Nanobody variants against an SCP2 domain-containing protein

Target, a bacterial SCP2 domain-containing protein: MAEVKVKEGEELNGLGVILKETMDKNLQDPGKYRAVEKLNASVVIRETSSRVAVTLHFRRGEIEIQNDAIERPTAYQEAGFENLAYISSGQLSPTWALLTGKMRVRGNLLTLLKISRIMVLKG

Starting nanobody, numbered sequentially along the chain: QLQLVESGGGLVQAGGSMRLSCAASGFTLDGLTGWHRQAPGKQRELVAKILGSYTEVDDSVKGRFTISRDNTKNTVYLQMNSLKVEDTAVYYCAALVRRGFWATAYWGQGTQVTVSS

Here is the predicted structure of the unmutated complex.
Amino acid sequence: MAEVKVKEGEELNGLGVILKETMDKNLQDPGKYRAVEKLNASVVIRETSSRVAVTLHFRRGEIEIQNDAIERPTAYQEAGFENLAYISSGQLSPTWALLTGKMRVRGNLLTLLKISRIMVLKG
Amino acid sequence: QLQLVESGGGLVQAGGSMRLSCAASGFTLDGLTGWHRQAPGKQRELVAKILGSYTEVDDSVKGRFTISRDNTKNTVYLQMNSLKVEDTAVYYCAALVRRGFWATAYWGQGTQVTVSS
């Protein structure tokens, strides 16, 4: 059973807990797992008001999450807590969030598109 | 300076086909690009998106609409087949432009598509 592994010795911050729960549920769908299975990348996700962040590491079939941002990730996205929660629950599409300014990104957009399949609970 | 211009809209009978174009000027259309539509009295909704070779269409138009890109013309297309009256809307092109630190979204002015029975 696929799941996101927490970096050794870490206790995830609140953002990390929510993201891990969402991703673990999605990874039970083989199609969603396949969408990220070959990915080799690092993605920072940050909540804008608190500046709390996590880093996801995709290592060709293994996914690890850690607290805090690393330097020079493959991609970076940030949004306010409300918008991150709406995206995670499927109430706000990631694409719409980007196009309306509710979420902003930099780095490899294709990486962000691929991981969106496992960060949103809807379909 | 930076512009997205939609074209190709108009009146078409149900069951017909139409191709919309979204041409960019002032930047290369190589980021996430999508078509959205807004029917009278409804919220604007995503219809299709493209980034590189990755494409996705909304379930409501799956099998009928196709999004594509022609890099030589700096243009993204929406091919709409088997059109229904329910497809009547203003269609907008939007693209993420990777300039500066953050990607920024730009919107076109829209093109009307009217499907008559």

All structures and binding outcomes described here were computed, and none was measured in an experiment.

Variant 1. W102F reduced the size of a CDR3 aromatic that lay against target strand residues Y76, E78, R104, V105 and R106. Predicted affinity was lower than that of the starting design, which remained the incumbent. The variant could not be placed reliably on the target, so its contacts were unknown. A phenyl ring probably covered too little of the surface that the larger indole had spanned.

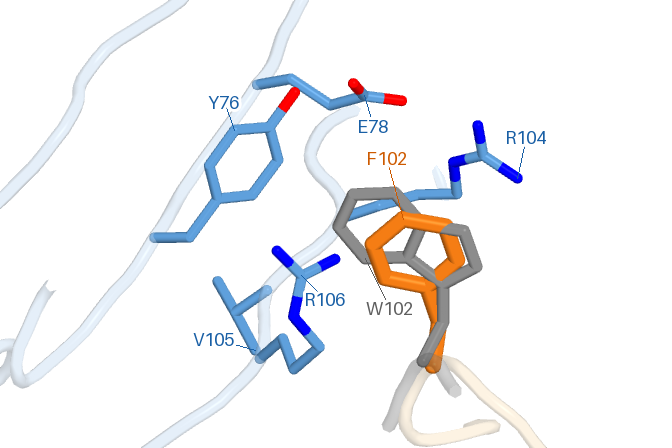
W102F, with the old side chain in gray, the new one in orange, and target Y76, E78, R104, V105 and R106 in blue. In every panel, a dashed line is a polar contact in that particular model; a bond that most other predictions lack is treated as absent in the text.

Variant 2. L51V/L96Y changed two binder leucines: L51 in CDR2 touched target L109, L110 and L113, and L96 in CDR3 touched target L98, L99 and L109. Once the pair was introduced, the nanobody became a weaker binder in the prediction, and both substitutions were dropped. No dependable complex emerged. Valine may have fallen short of the helical leucines, or tyrosine may have crowded them, but the two effects could not be separated.

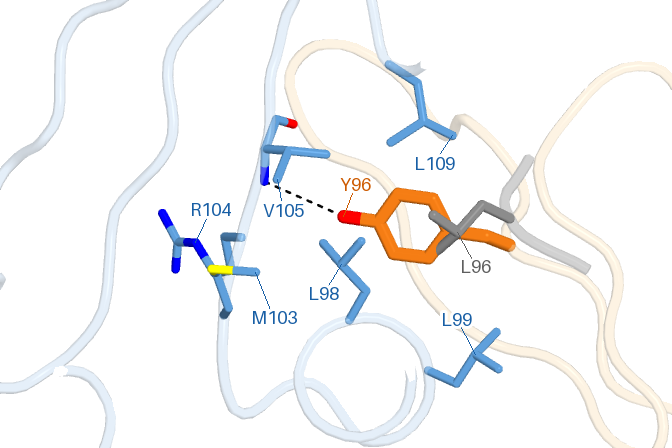
The L96Y substitution, with target residues including L98, L99, V105 and L109.

Variant 3. F101E put an acid in place of a CDR3 phenylalanine that rested on target R106. Relative to the incumbent, predicted binding persisted about unchanged, and the substitution was not kept. Glutamate also lay against R106, but no salt bridge appeared despite the opposite charges. The aromatic ring seemed to be dispensable here.

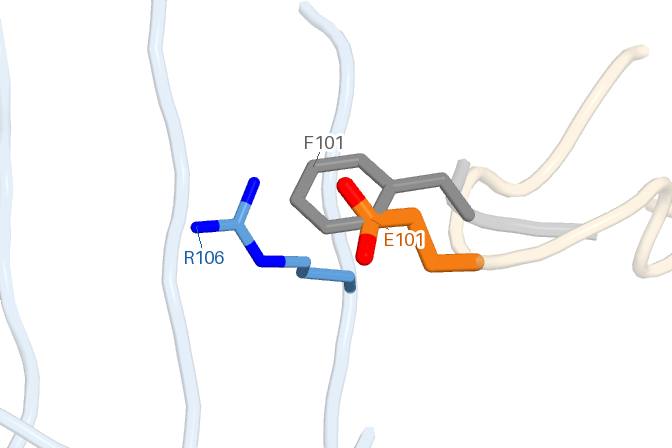
F101E beside target R106.

Variant 4. F101T replaced the same phenylalanine, next to target R106, with a small polar residue. Against the incumbent, the variant won on predicted affinity and took its place. Threonine only grazed target V105 and R106, so direct contacts did not explain the gain. An effect on the conformation of CDR3 was one possibility.

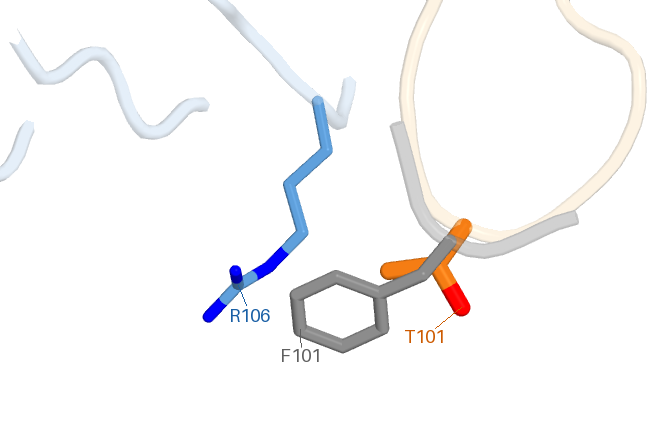
F101T beside target R106.

Variant 5. L32V shortened a CDR1 leucine that touched target L113. The substitution was predicted to leave binding essentially as it was, and the incumbent stayed. Valine still reached L113, although binder L96 lost contact with target L109. A smaller hydrophobic side chain was apparently enough at this position.

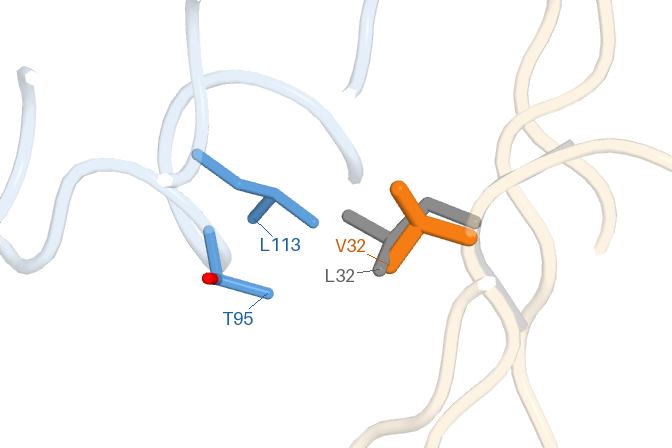
L32V with target T95 and L113.

Variant 6. W102E exchanged the binder tryptophan spanning target Y76, E78, R104, V105 and R106 for a glutamate. It was expected to lower affinity sharply and was rejected. The bound arrangement was too uncertain to interpret. Two target arginines might have seemed a good match for an acid, but glutamate lacks the broad, flat face of an indole and could also have been repelled by target E78.

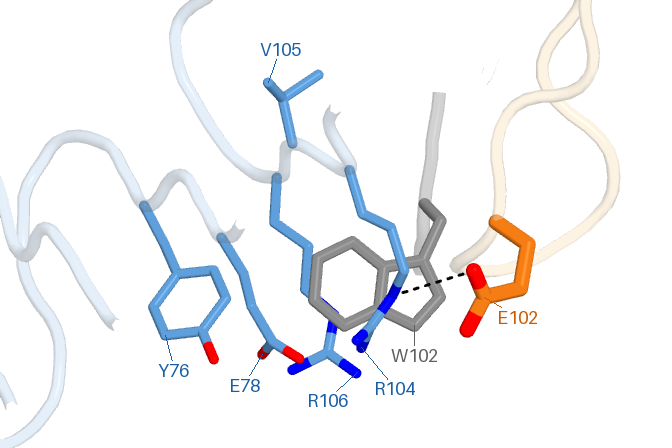
W102E with target Y76, E78, R104, V105 and R106.

Variant 7. T101V swapped a hydroxyl for a methyl group on the binder threonine that brushed target V105 and R106. The variant's computed affinity was lower than the incumbent's, so threonine stayed. The model gave no trustworthy placement. Because the two side chains have nearly the same shape, the result suggested that the hydroxyl was useful in this version of the loop.

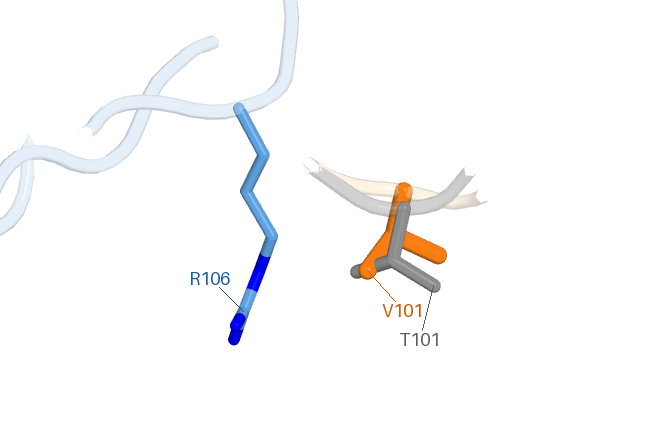
T101V beside target R106.

Variant 8. L96A/A103L redistributed bulk within CDR3. In the incumbent, binder L96 touched target L98 and L109, while binder A103 formed a backbone-to-backbone hydrogen bond with target V105. With both substitutions in place, the nanobody became a weaker predicted binder, and neither was retained. Its position on the target was unresolved. Loss of the leucine's hydrophobic contacts was a plausible cause, though a poor fit at binder position 103 could not be excluded.

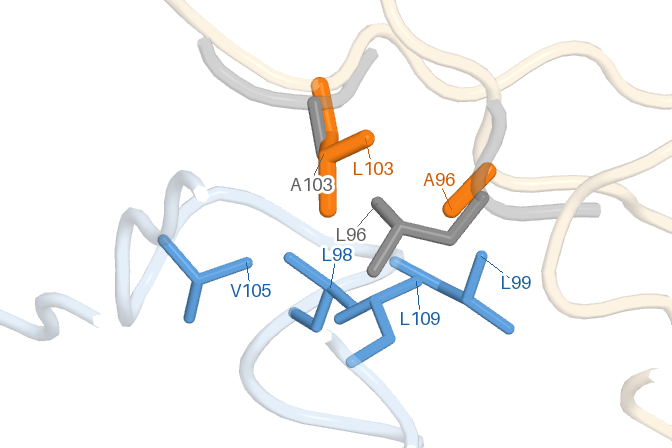
L96A/A103L with target L98, L99, V105 and L109.

Variant 9. T101I placed a larger, nonpolar side chain where the binder threonine lightly met target V105 and R106. Modelled binding deteriorated relative to the incumbent, which was kept. No reliable contacts could be read. As with valine, a branched hydrocarbon did not stand in for threonine, again hinting that polarity helped in this background.

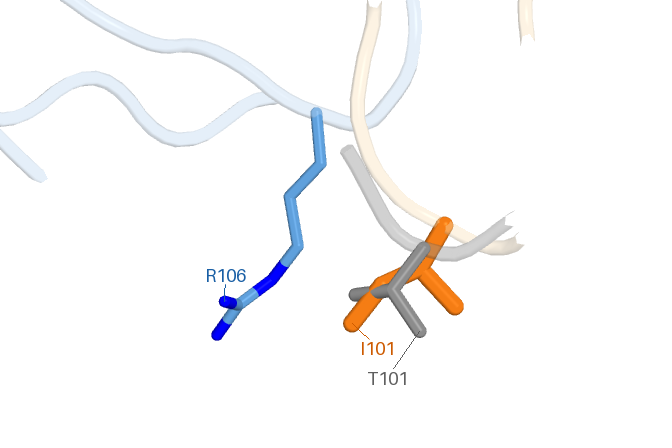
T101I beside target R106.

Variant 10. A103Y added an aromatic ring to the CDR3 residue whose only contact had been its backbone hydrogen bond with target V105. The variant won on predicted affinity by a wide margin and became the incumbent, now carrying F101T/A103Y. Tyrosine preserved the backbone bond and settled against target V105 and L109, while binder L96 traded contact with target L109 for target L99. The ring probably filled space between the target's strand and helix that alanine had left empty.

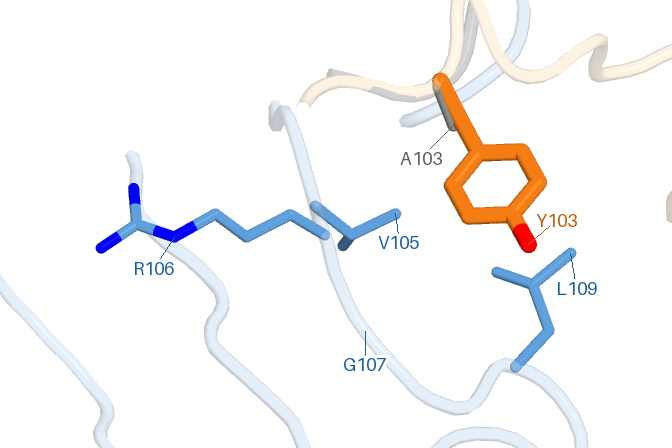
A103Y with target V105, R106, G107 and L109.

Variant 11. T101V was made again, this time in a binder carrying Y103, where the threonine only skimmed target R106. It was predicted to leave the nanobody about as good a binder as the incumbent, and threonine was retained. Valine made fuller contact with R106. The contrast with variant 7 suggested that position 101 mattered less once the tyrosine helped anchor the loop.

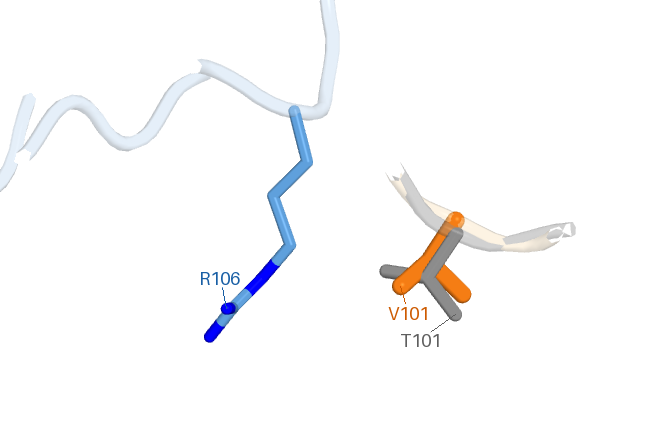
T101V in the binder carrying Y103, beside target R106.

Variant 12. Y103F/A105V removed the hydroxyl from binder Y103, which touched target V105 and L109, and enlarged binder A105, which touched target L99. The pair was expected to lower affinity greatly and was discarded. Phenylalanine kept the backbone bond and met target V105, R106 and L109, and the new valine still met target L99. Binder H36 and L96 gained contacts with target L99 and L109, respectively. These contacts did not account for the loss. The missing hydroxyl or strain from the bulkier valine could have been responsible, but neither was tested alone.

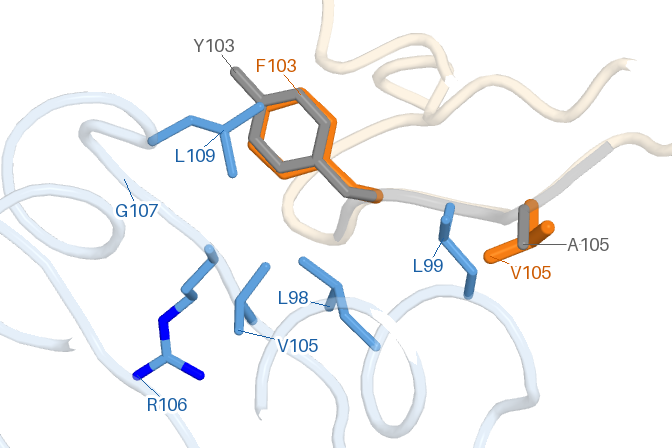
Y103F/A105V with target L98, L99, V105, R106, G107 and L109.

Variant 13. Y103K substituted a flexible, charged side chain for the binder ring lying on target V105 and L109. Predicted affinity was far below that of the incumbent, which stood. The calculation did not settle on a credible complex. Lysine probably made a poor partner for these nonpolar residues, since it offered no ring and its charge would be costly to bury.

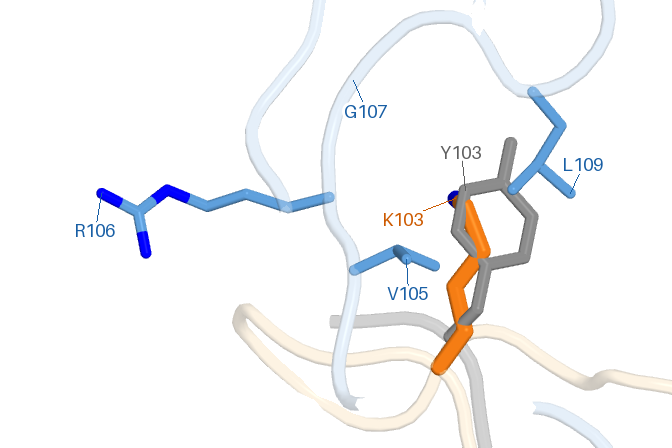
Y103K with target V105, R106, G107 and L109.

Variant 14. L51M/Y103I altered binder L51, which touched target L109, L110 and L113, together with binder Y103, which touched target V105 and L109. Once both were introduced, the modelled nanobody became a much weaker binder, and the pair was dropped. Methionine kept L109 and L110 but missed L113. Isoleucine kept the backbone bond and contact with V105 but did not reach L109, and binder W102 lost target E78. Thinner hydrophobic coverage was the likely cause, with the share of each substitution unknown.

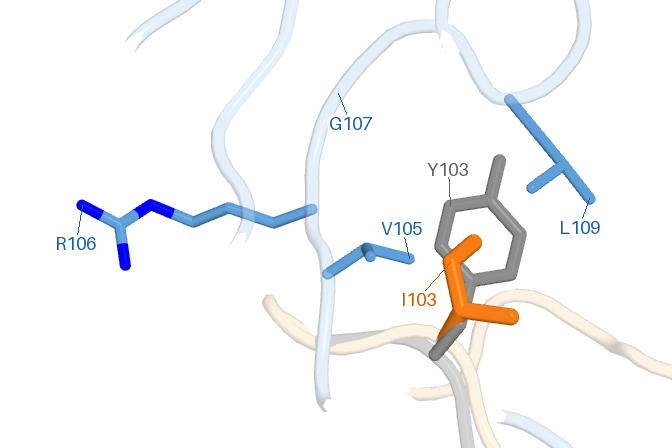
The Y103I substitution, with target V105, R106, G107 and L109.

Variant 15. K49T shortened the CDR2 lysine that hydrogen-bonded to target T95. Relative to the incumbent, predicted binding deteriorated, so lysine stayed. Threonine touched T95 without forming the bond, probably because it was too short to present its hydroxyl suitably. New contacts from binder H36 to target L99 and from binder L96 to target L109 apparently did not compensate.

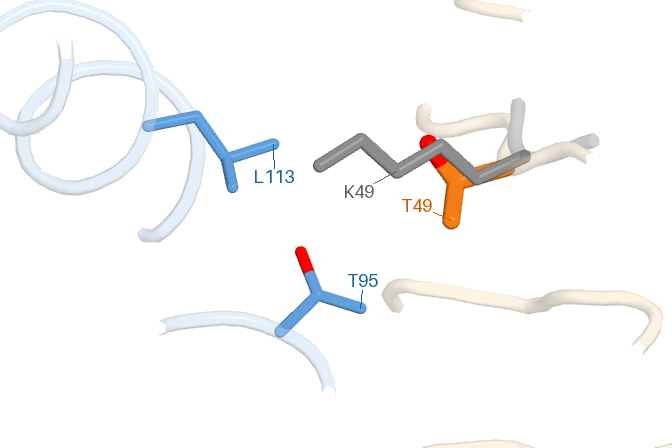
K49T with target T95 and L113.

Variant 16. L96W put a bulky indole in place of the CDR3 leucine seated against target L98 and L99. Against the incumbent, the variant lost heavily on computed affinity and was set aside. It had no well-defined binding geometry. Tryptophan was probably too large for the space beside the target helix, particularly with binder Y103 nearby.

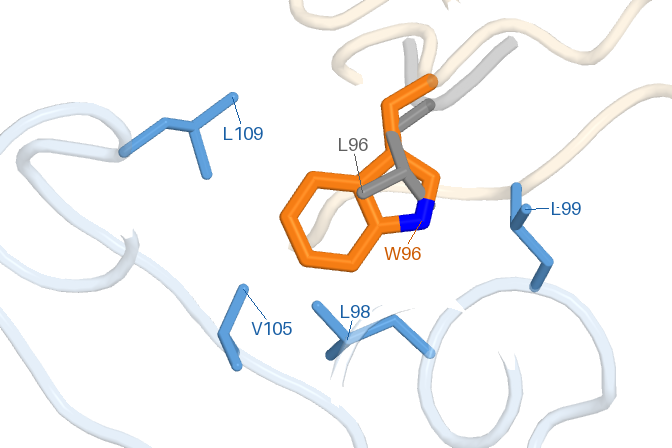
L96W with target L98, L99, V105 and L109.

Variant 17. L32Y enlarged the CDR1 residue in contact with target L113. It was predicted to leave the nanobody neither a better nor a poorer binder, and was not carried forward. Tyrosine reached target L99 as well as L113, and binder L96 regained target L109, but the hydrogen bond from binder K49 to target T95 disappeared. The added packing and the lost bond may have offset each other.

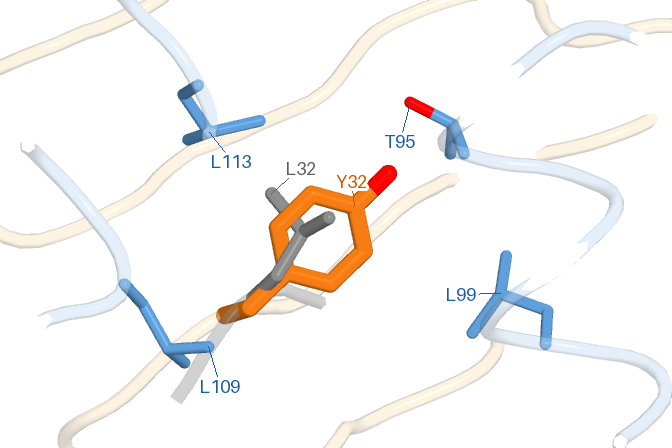
L32Y with target T95, L99, L109 and L113.

Variant 18. D30N/R98N neutralized two charged binder residues, one in CDR1 and one in CDR3, neither of which touched the target consistently. The pair was expected to raise affinity, and the variant became the incumbent. Neither asparagine made a lasting target contact, but binder Y103 gained a hydrogen bond to the backbone of target G107. The benefit was probably indirect, perhaps through a small adjustment of the loops, and could not be assigned to either substitution alone.

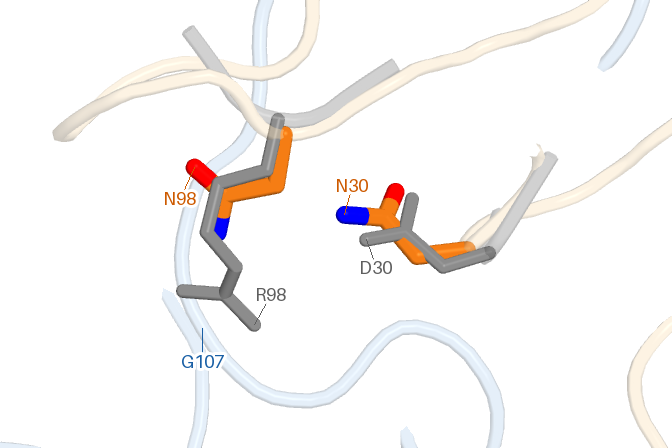
D30N/R98N with target G107.

The best design overall carried D30N/R98N/F101T/A103Y. It was predicted to bind far better than the starting nanobody, and its interface was modelled with confidence.

Final sequence: QLQLVESGGGLVQAGGSMRLSCAASGFTLNGLTGWHRQAPGKQRELVAKILGSYTEVDDSVKGRFTISRDNTKNTVYLQMNSLKVEDTAVYYCAALVNRGTWYTAYWGQGTQVTVSS

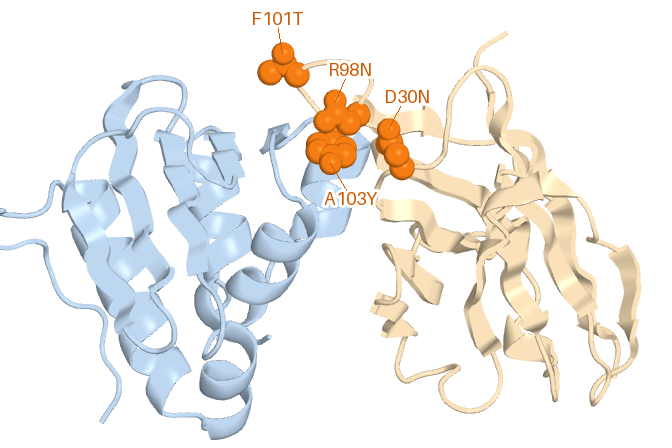
The whole final complex, with the target in pale blue, the binder in pale orange, and the side chains that differ from the start as orange spheres.

Taken together, the predictions favored two adjacent aromatics in CDR3. Tryptophan at binder position 102 covered target strand residues Y76, E78 and R104 to R106, and neither phenylalanine nor glutamate could replace it. Tyrosine at binder position 103 bridged target V105 and L109 and hydrogen-bonded to the backbones of target V105 and G107. Alanine and lysine were much poorer there, as were phenylalanine and isoleucine, although those two were tried only alongside a second substitution.

Against the target's leucine-rich helices, the favored designs kept medium-sized hydrophobic side chains: binder L96 on target L98 and L99, and binder L51 on target L109, L110 and L113, though L51 was never varied alone. Lysine at binder position 49 supplied a hydrogen bond to target T95. Binder H36, R44, Y54, A94, A105 and W107 also lined the helices, but their individual contributions were not tested.

Binder position 32 tolerated both valine and tyrosine. Threonine was preferred at position 101, although valine matched it once Y103 was present, and asparagines at positions 30 and 98 helped as a pair without steady target contact. The predictions argued against shrinking or charging the two aromatics, crowding position 96 with a large ring, or giving up the K49 hydrogen bond with too little in return.